The nanobody in this study covered a largely helical surface of an IS3 family transposase from Bacillaceae, where tyrosines and threonines lay among glutamates. Structures and binding effects alike were computational predictions, with no experimental measurement behind them.

Target sequence: NILDRNFQSDRPLEKLVTDITYLPYGQKQLYLSSILDLYNGEVIAFTIGDKQDTAFVLDTLDQLPMLPENCVLHSDQGSVYTSYEYQKAVKTKGITMSMSRKGTPADNASIESFHSSLKSETFYLNSLESTTTTIVEQTVETYIHYYNNIRIQTKLNNQPPVTYRQLAA

Starting nanobody: EVQLQASGGGLVQPGGSLRLSCAASGIIIGIAVMSWYRQAPGKQREVVATIAFSGYTDYQDSVEGRFTISRDMAKNTVYLQMNSLKPEDTAVYFCNALLLSSSSGNYWGQGTQVTVSS

The predicted pose of the binder on its target:
Amino acid sequence: NILDRNFQSDRPLEKLVTDITYLPYGQKQLYLSSILDLYNGEVIAFTIGDKQDTAFVLDTLDQLPMLPENCVLHSDQGSVYTSYEYQKAVKTKGITMSMSRKGTPADNASIESFHSSLKSETFYLNSLESTTTTIVEQTVETYIHYYNNIRIQTKLNNQPPVTYRQLAA
Amino acid sequence: EVQLQASGGGLVQPGGSLRLSCAASGIIIGIAVMSWYRQAPGKQREVVATIAFSGYTDYQDSVEGRFTISRDMAKNTVYLQMNSLKPEDTAVYFCNALLLSSSSGNYWGQGTQVTVSS
Repeated sequence: NILDRNFQSDRPLEKLVTDITYLPYGQKQLYLSSILDLYNGEVIAFTIGDKQDTAFVLDTLDQLPMLPENCVLHSDQGSVYTSYEYQKAVKTKGITMSMSRKGTPADNASIESFHSSLKSETFYLNSLESTTTTIVEQTVETYIHYYNNIRIQTKLNNQPPVTYRQLAA
Repeated sequence: EVQLQASGGGLVQPGGSLRLSCAASGIIIGIAVMSWYRQAPGKQREVVATIAFSGYTDYQDSVEGRFTISRDMAKNTVYLQMNSLKPEDTAVYFCNALLLSSSSGNYWGQGTQVTVSS
């Protein structure tokens, strides 16, 4: 499986992964589009929205900083990522696009782990009567900041992702 | 308007215990990252313990096993149980809430003094 070996990264901004996850609350749901750096699992771009169209994932892509040559961006074969507009934007940024095999979900432990942690740690919002779109947005924004800067990960020498990156520089 | 009121500090002998409380208003502590920080004289403020979201906790190495952060959602209050206190734990302790919004994300309480000496 090419995915297991090709997703190890020795430096920042070398290999990135992107996906969309659902954020249900009450009778509604929001979507979270994220781009993670496989070097340390850091979330380097994200967008929260009520639609998962091409504009949604382009907003996330546009948040990326200046990238080194030969940066690889991995995704599944979702229609937004295979769209002409997305492929064109990726190529314009000098990014090499990689995709999971057809019919196989994106098989990347880092973004799956991030989505799982986010959902399990914020799942209690679904039981709060007062949960609104604004509260969900604030919680996700706060969680991502916490995840990057505060939440300790054992695989990163018991450091949060941003600290791990800064100490290795 | 967010307000954090820290209390429970005091003077204690080495090996003793204290329990700090941080009562919050204007914010739901369950959707914020709640932390205790401390600042010893002449030193920078440092994070001691954090509790977040569904109850996930982290601790500074020097206090792990001795301090326990907890919260009571019904009282909207965060606690720091400090056991086996040492003179190096002497500091002003601050409660912090992190909840991002369009313009601000950090809210600080007034400090409460903890002094560990014989």

Numbering ran sequentially along each chain, without an antibody scheme. At the start, the binder's F53, in CDR2, lay among target residues including E121, Y124, T142 and Y143, while its L100, in CDR3, rested on E141, T142 and H145. Every change was made to the binder and judged against the baseline, the best design up to that point.

## Design 1

The changes were I to L at position 31 (CDR1), D to T at 58 (CDR2) and L to W at 99 (CDR3). I31 had grazed the target around Y124, D58 had rested on I152, and L99 on Q138. Together they yielded a tighter predicted binder, the new baseline. L31 packed against target Y124, L125 and L128, and W99 spanned Q138 and T139. The added nonpolar contact probably outweighed the loss of the I152 contact and of backbone hydrogen bonds to Y124 and Q138.

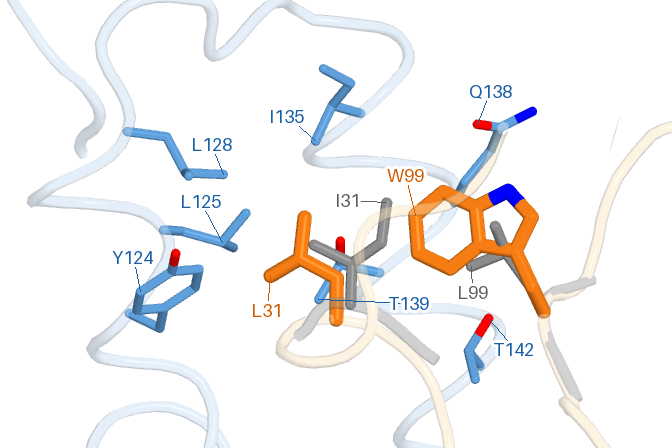
I to L at 31 and L to W at 99 near target Y124, L125 and Q138, with old side chains gray, new ones orange and target residues blue. These views use one predicted model apiece and draw its polar contacts as dashes; the discussion ignores those that don't recur across predictions.

## Design 2

This design changed A to N at position 52 (CDR2), and L to Y at 98 and L to F at 100 (CDR3). A52 had touched target Y146, and both leucines H145. Set against the baseline, its predicted binding was far inferior. N52 hydrogen-bonded to target E121 and Y98 reached T142, but F100 lost H145 and the binder's L31 left L125 and L128. The bulkier rings may have unsettled the fit.

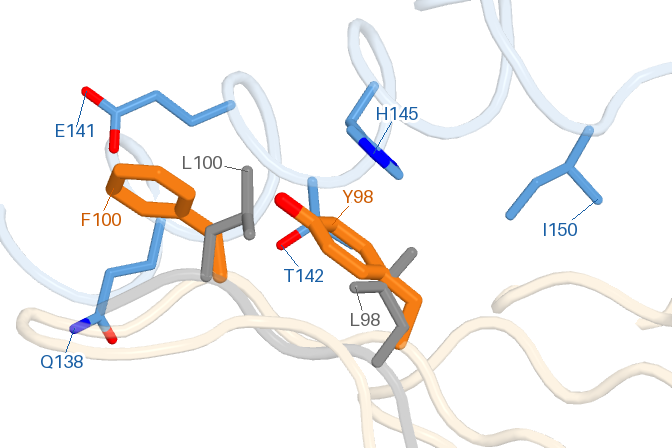
L to F at 100 and L to Y at 98 beside target E141, T142 and H145.

## Design 3

Here Y went to S at position 56, T to E at 58 and S to R at 101. Y56 had skimmed target Y146, R151 and I152, T58 had lacked a steady partner, and S101 had brushed Q138. Predicted binding improved, and all three changes were kept. E58 met target I152, R101 lay against Q138, and the binder's S102 and S103 gained backbone hydrogen bonds to E141. A better-seated CDR3 was a plausible cause.

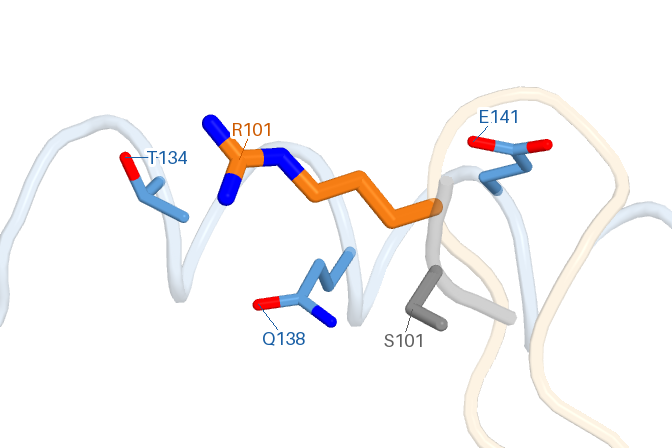
S to R at 101 near target T134, Q138 and E141.

## Design 4

The changes were L to M at position 31, E to D at 58 and S to G at 102, whose partners had been target Y124 and L125, I152, and E141, respectively. They yielded a much looser predicted binder. M31 moved to target I135, and the shorter D58 scarcely reached I152. G102 kept its bond to E141, but the binder's S103 lost its own. Weakened packing at several sites probably contributed.

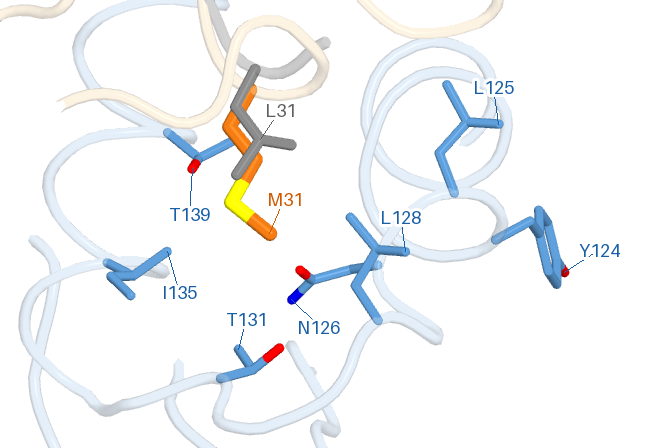
L to M at 31 among target Y124, L125 and I135.

## Design 5

This variant changed V to Q at position 33 (CDR1), E to M at 58 and L to R at 100. V33 had lain on target Y146, E58 on I152, and L100 across E141, T142 and H145. Its predicted binding proved far inferior to the baseline's. No reliable placement emerged, so contacts could not explain the result, although two nonpolar packing residues had become polar.

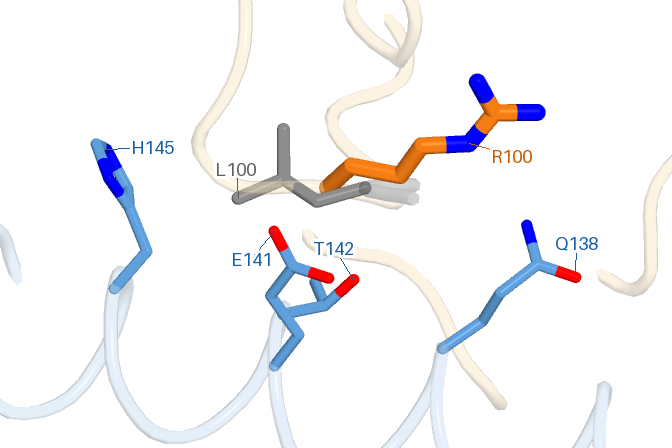
L to R at 100, laid onto the earlier design's pose, beside target E141, T142 and H145.

## Design 6

S went to R at position 54, R to T at 101 and S to T at 102. S54 had grazed target E121, R101 had packed against Q138, and S102 had bonded to E141. Predicted binding suffered badly. R54 lay against target E121, but T101 hardly reached Q138, T102 lost its partner, and the binder's L31 left Y124 and L125. An opposite charge beside the glutamate apparently could not repay those losses.

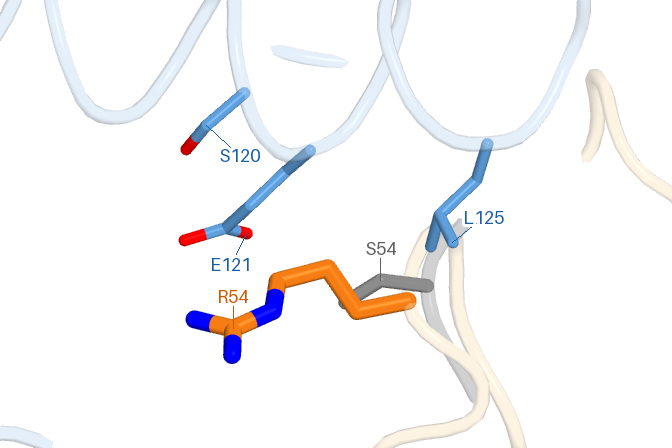
S to R at 54 near target S120, E121 and L125.

## Design 7

The changes were V to Q at position 33, A to M at 52 and W to Y at 99. V33 and A52 had shared target Y146, and W99 had covered Q138 and T139. The combination yielded a far looser predicted binder, whose position on the target was uncertain. Glutamine at 33 had also appeared in design 5, hinting that a polar amide suited the tyrosine ring poorly.

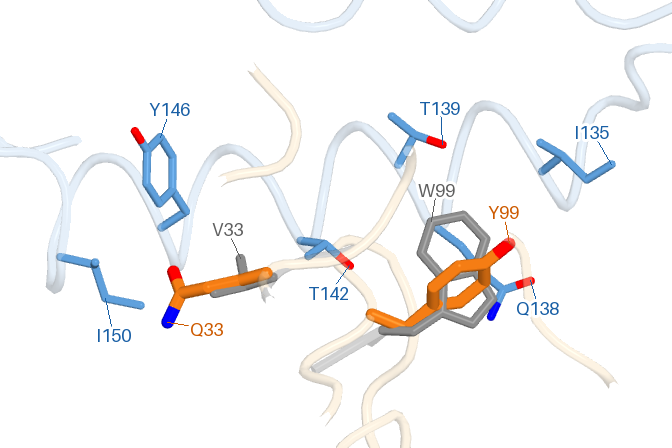
W to Y at 99 and V to Q at 33, laid onto the earlier design's pose, near target Q138, T139 and Y146.

## Design 8

Here A went to F at position 52, L to T at 100 and R to N at 101. The old residues had rested on target Y146, the E141–T142–H145 patch and Q138, respectively. Against the baseline, computed binding was much inferior. Without a dependable model of the complex, crowding at 52 and lost reach in CDR3 remained conjectures.

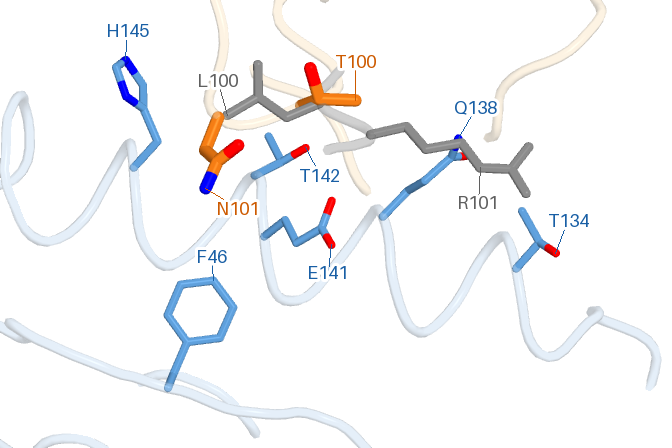
L to T at 100 and R to N at 101 near target Q138, E141 and H145.

## Design 9

This design changed V to I at position 33, A to L at 52, and S to G at both 102 and 103. The first two had touched target Y146, and the serines had bonded to E141 through the backbone. Predicted binding improved, making this the baseline. I33 added target T142, L52 added E121 and Y143, and the binder's F53 gained a backbone bond to E121 while leaving T122 and Y146. The larger aliphatic groups probably filled spare room. Both glycines kept their bonds to E141, which needed no side chain.

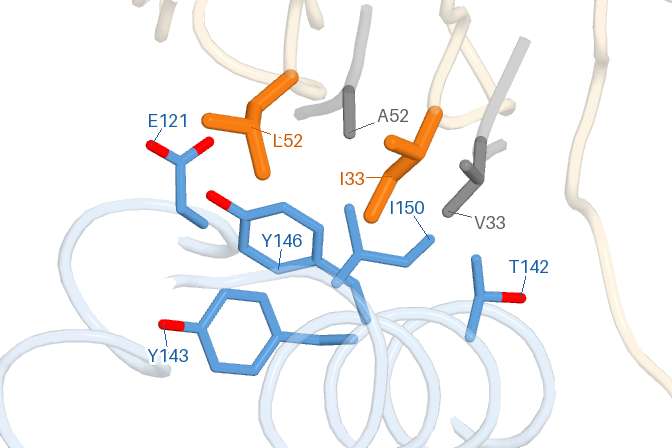
V to I at 33 and A to L at 52 against target E121, T142, Y143 and Y146.

## Design 10

The changes were L to I at position 31, F to E at 53 and S to N at 54. L31 now only brushed target Y124, F53 packed among Y124, T139, T142 and Y143, and S54 hydrogen-bonded to E121. They yielded a much looser predicted binder. I31 had no steady contact, N54 bonded to the backbone of target E121, and E53 merely grazed T122 and T139. Losing the ring probably mattered most, and the binder's E58 also came near the like-charged E121.

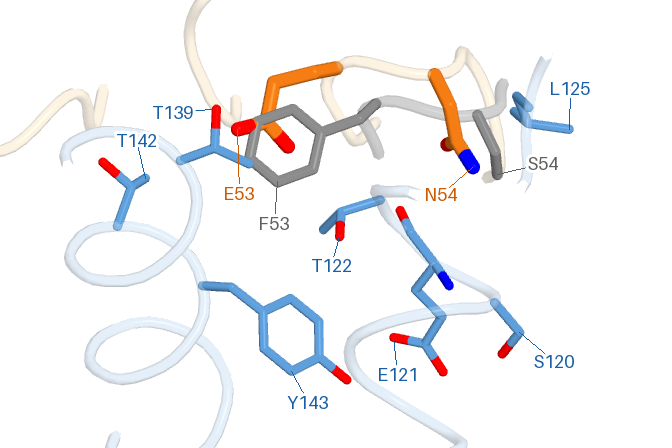
F to E at 53 and S to N at 54 near target E121, T139 and Y143.

## Design 11

This variant changed L to V at position 31, L to W at 52, L to I at 100 and G to M at 102. Those residues had, in order, skimmed target Y124, packed on E121, Y143 and Y146, covered the patch around T142, and bonded to E141. Its predicted binding fell far below the baseline's, and no trustworthy arrangement was found. Tryptophan may have been too large at 52, but no change was tested alone.

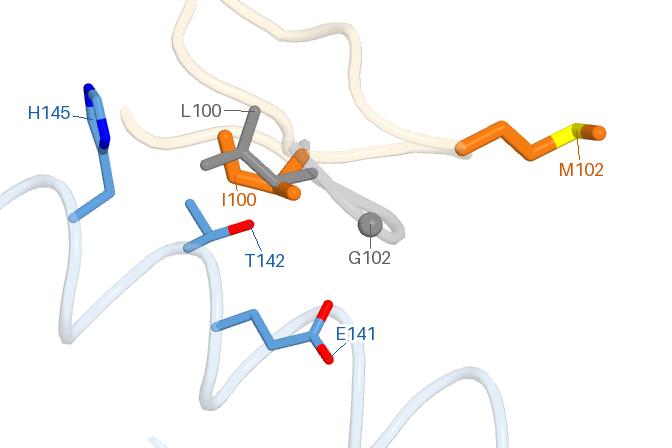
L to I at 100 and G to M at 102 beside target E141, T142 and H145.

## Design 12

L went to F at position 31, I to K at 33, E to Y at 58 and G to L at 103. L31 and E58 had lightly touched target Y124 and Y146, respectively, I33 had lain on T142 and Y146, and G103 had bonded to E141. Predicted binding suffered severely. The complex could not be modelled with confidence, though burying a charge at 33 was a plausible penalty.

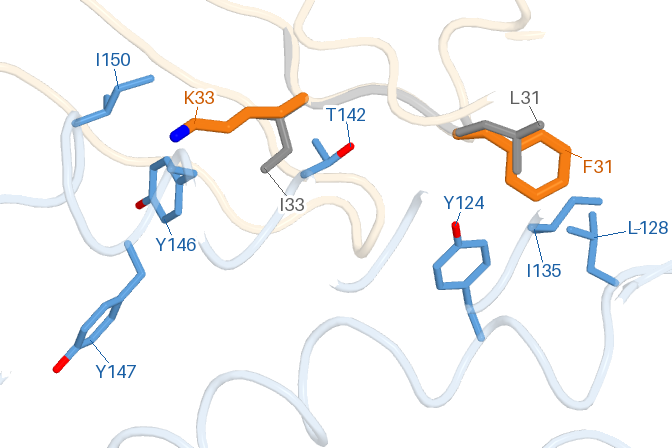
I to K at 33 and L to F at 31, laid onto the earlier design's pose, near target Y124, T142 and Y146.

## Design 13

The changes were T to M at position 50, F to Y at 53 and L to M at 98. T50 had rested on target Y146, F53 among Y124, T139, T142 and Y143, and L98 on T142 and H145. They yielded a far looser predicted binder, which sat differently on the target. M50 only grazed I150, M98 slid toward Y146 and I150, and Y53 packed on just E121 and Y143. The added hydroxyl may have fitted poorly, though either methionine could have driven the shift.

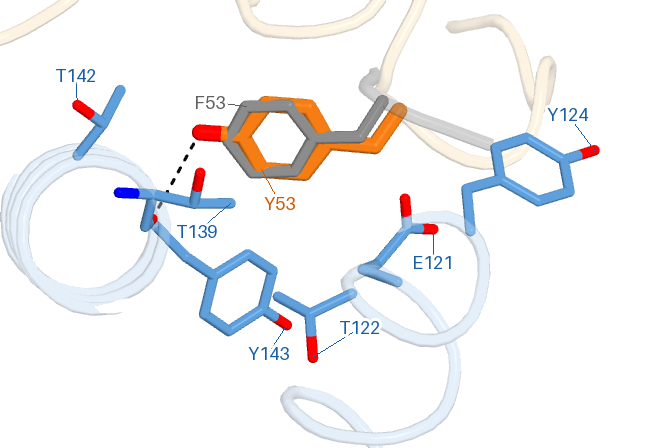
F to Y at 53 among target E121, Y124, T142 and Y143.

## Design 14

This design changed G to S at position 30, W to R at 99, L to A at 100 and G to S at 102. These had respectively brushed target Y124, packed on Q138, covered E141, T142 and H145, and bonded to E141. Compared with the baseline, predicted binding was inferior. S30 hydrogen-bonded to target Y124, and R99 to I135, Q138 and T139. However, A100 lost H145, and binder positions 102 and 103 both released E141. The new bonds apparently did not offset this loosening of CDR3.

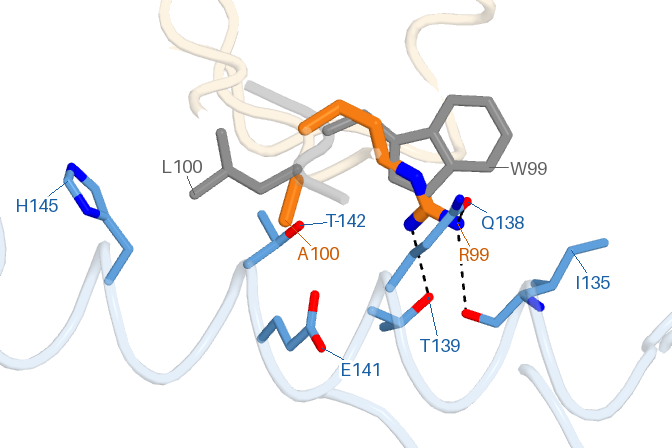
L to A at 100 and W to R at 99 near target Q138, T139 and H145.

## Design 15

Here L went to E at position 100, R to D at 101 and G to D at 102. L100 had packed around target T142, R101 had lain on Q138, and G102 had bonded to E141. Predicted binding suffered. E100 hydrogen-bonded to target H145, but both aspartates only skimmed Q138, and the bonds from 102 and 103 to E141 disappeared. Three acidic groups near a glutamate probably caused repulsion.

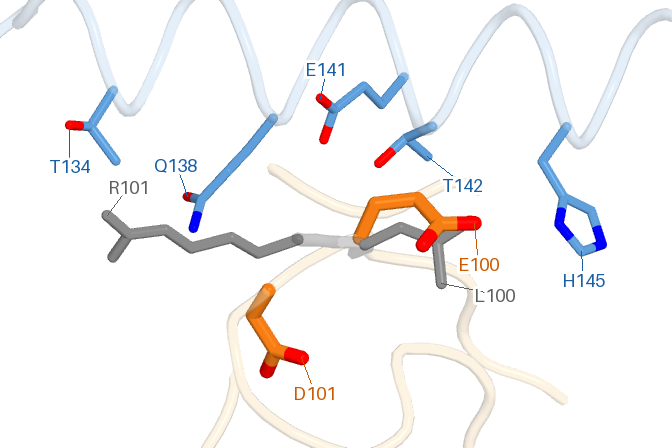
L to E at 100 and R to D at 101 near target Q138, E141 and H145.

## What the target favored

Design 9, which carried forward the changes of designs 1 and 3, was the best overall. Its interface was modelled with confidence, and its predicted binding far exceeded that of the start.

Final nanobody: EVQLQASGGGLVQPGGSLRLSCAASGIIIGLAIMSWYRQAPGKQREVVATILFSGSTEYQDSVEGRFTISRDMAKNTVYLQMNSLKPEDTAVYFCNALWLRGGSGNYWGQGTQVTVSS

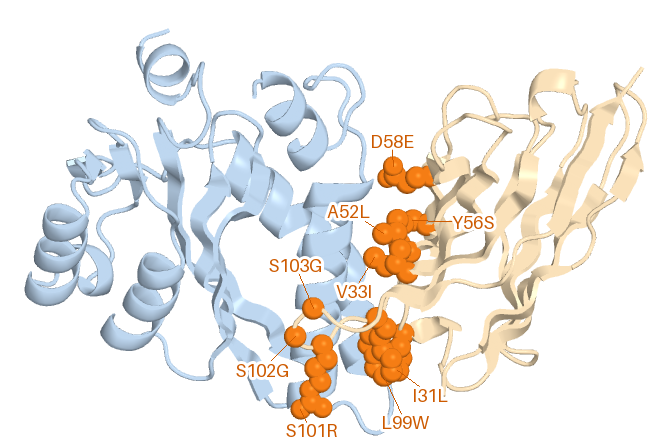
The whole final complex, with the target pale blue, the binder pale orange and side chains that differ from the start as orange spheres.

The predictions favored a nonpolar core on the binder: phenylalanine at 53 against target Y124, T139, T142 and Y143, medium aliphatic residues at 33 and 52 against Y146, and leucines at 98 and 100 over T142 and H145. Around it, serines at 54 and 56 hydrogen-bonded to target E121, W99 and R101 lay on Q138, and glycines at 102 and 103 offered their backbone to E141.

They disfavored polar or charged residues at 33, aromatic bulk at 52, acidic clusters near target E141, and every tested replacement of the binder's F53 or L100. Because changes always came in groups, these preferences remained inferences, but new hydrogen bonds repeatedly accompanied weaker predicted binding when established packing was lost.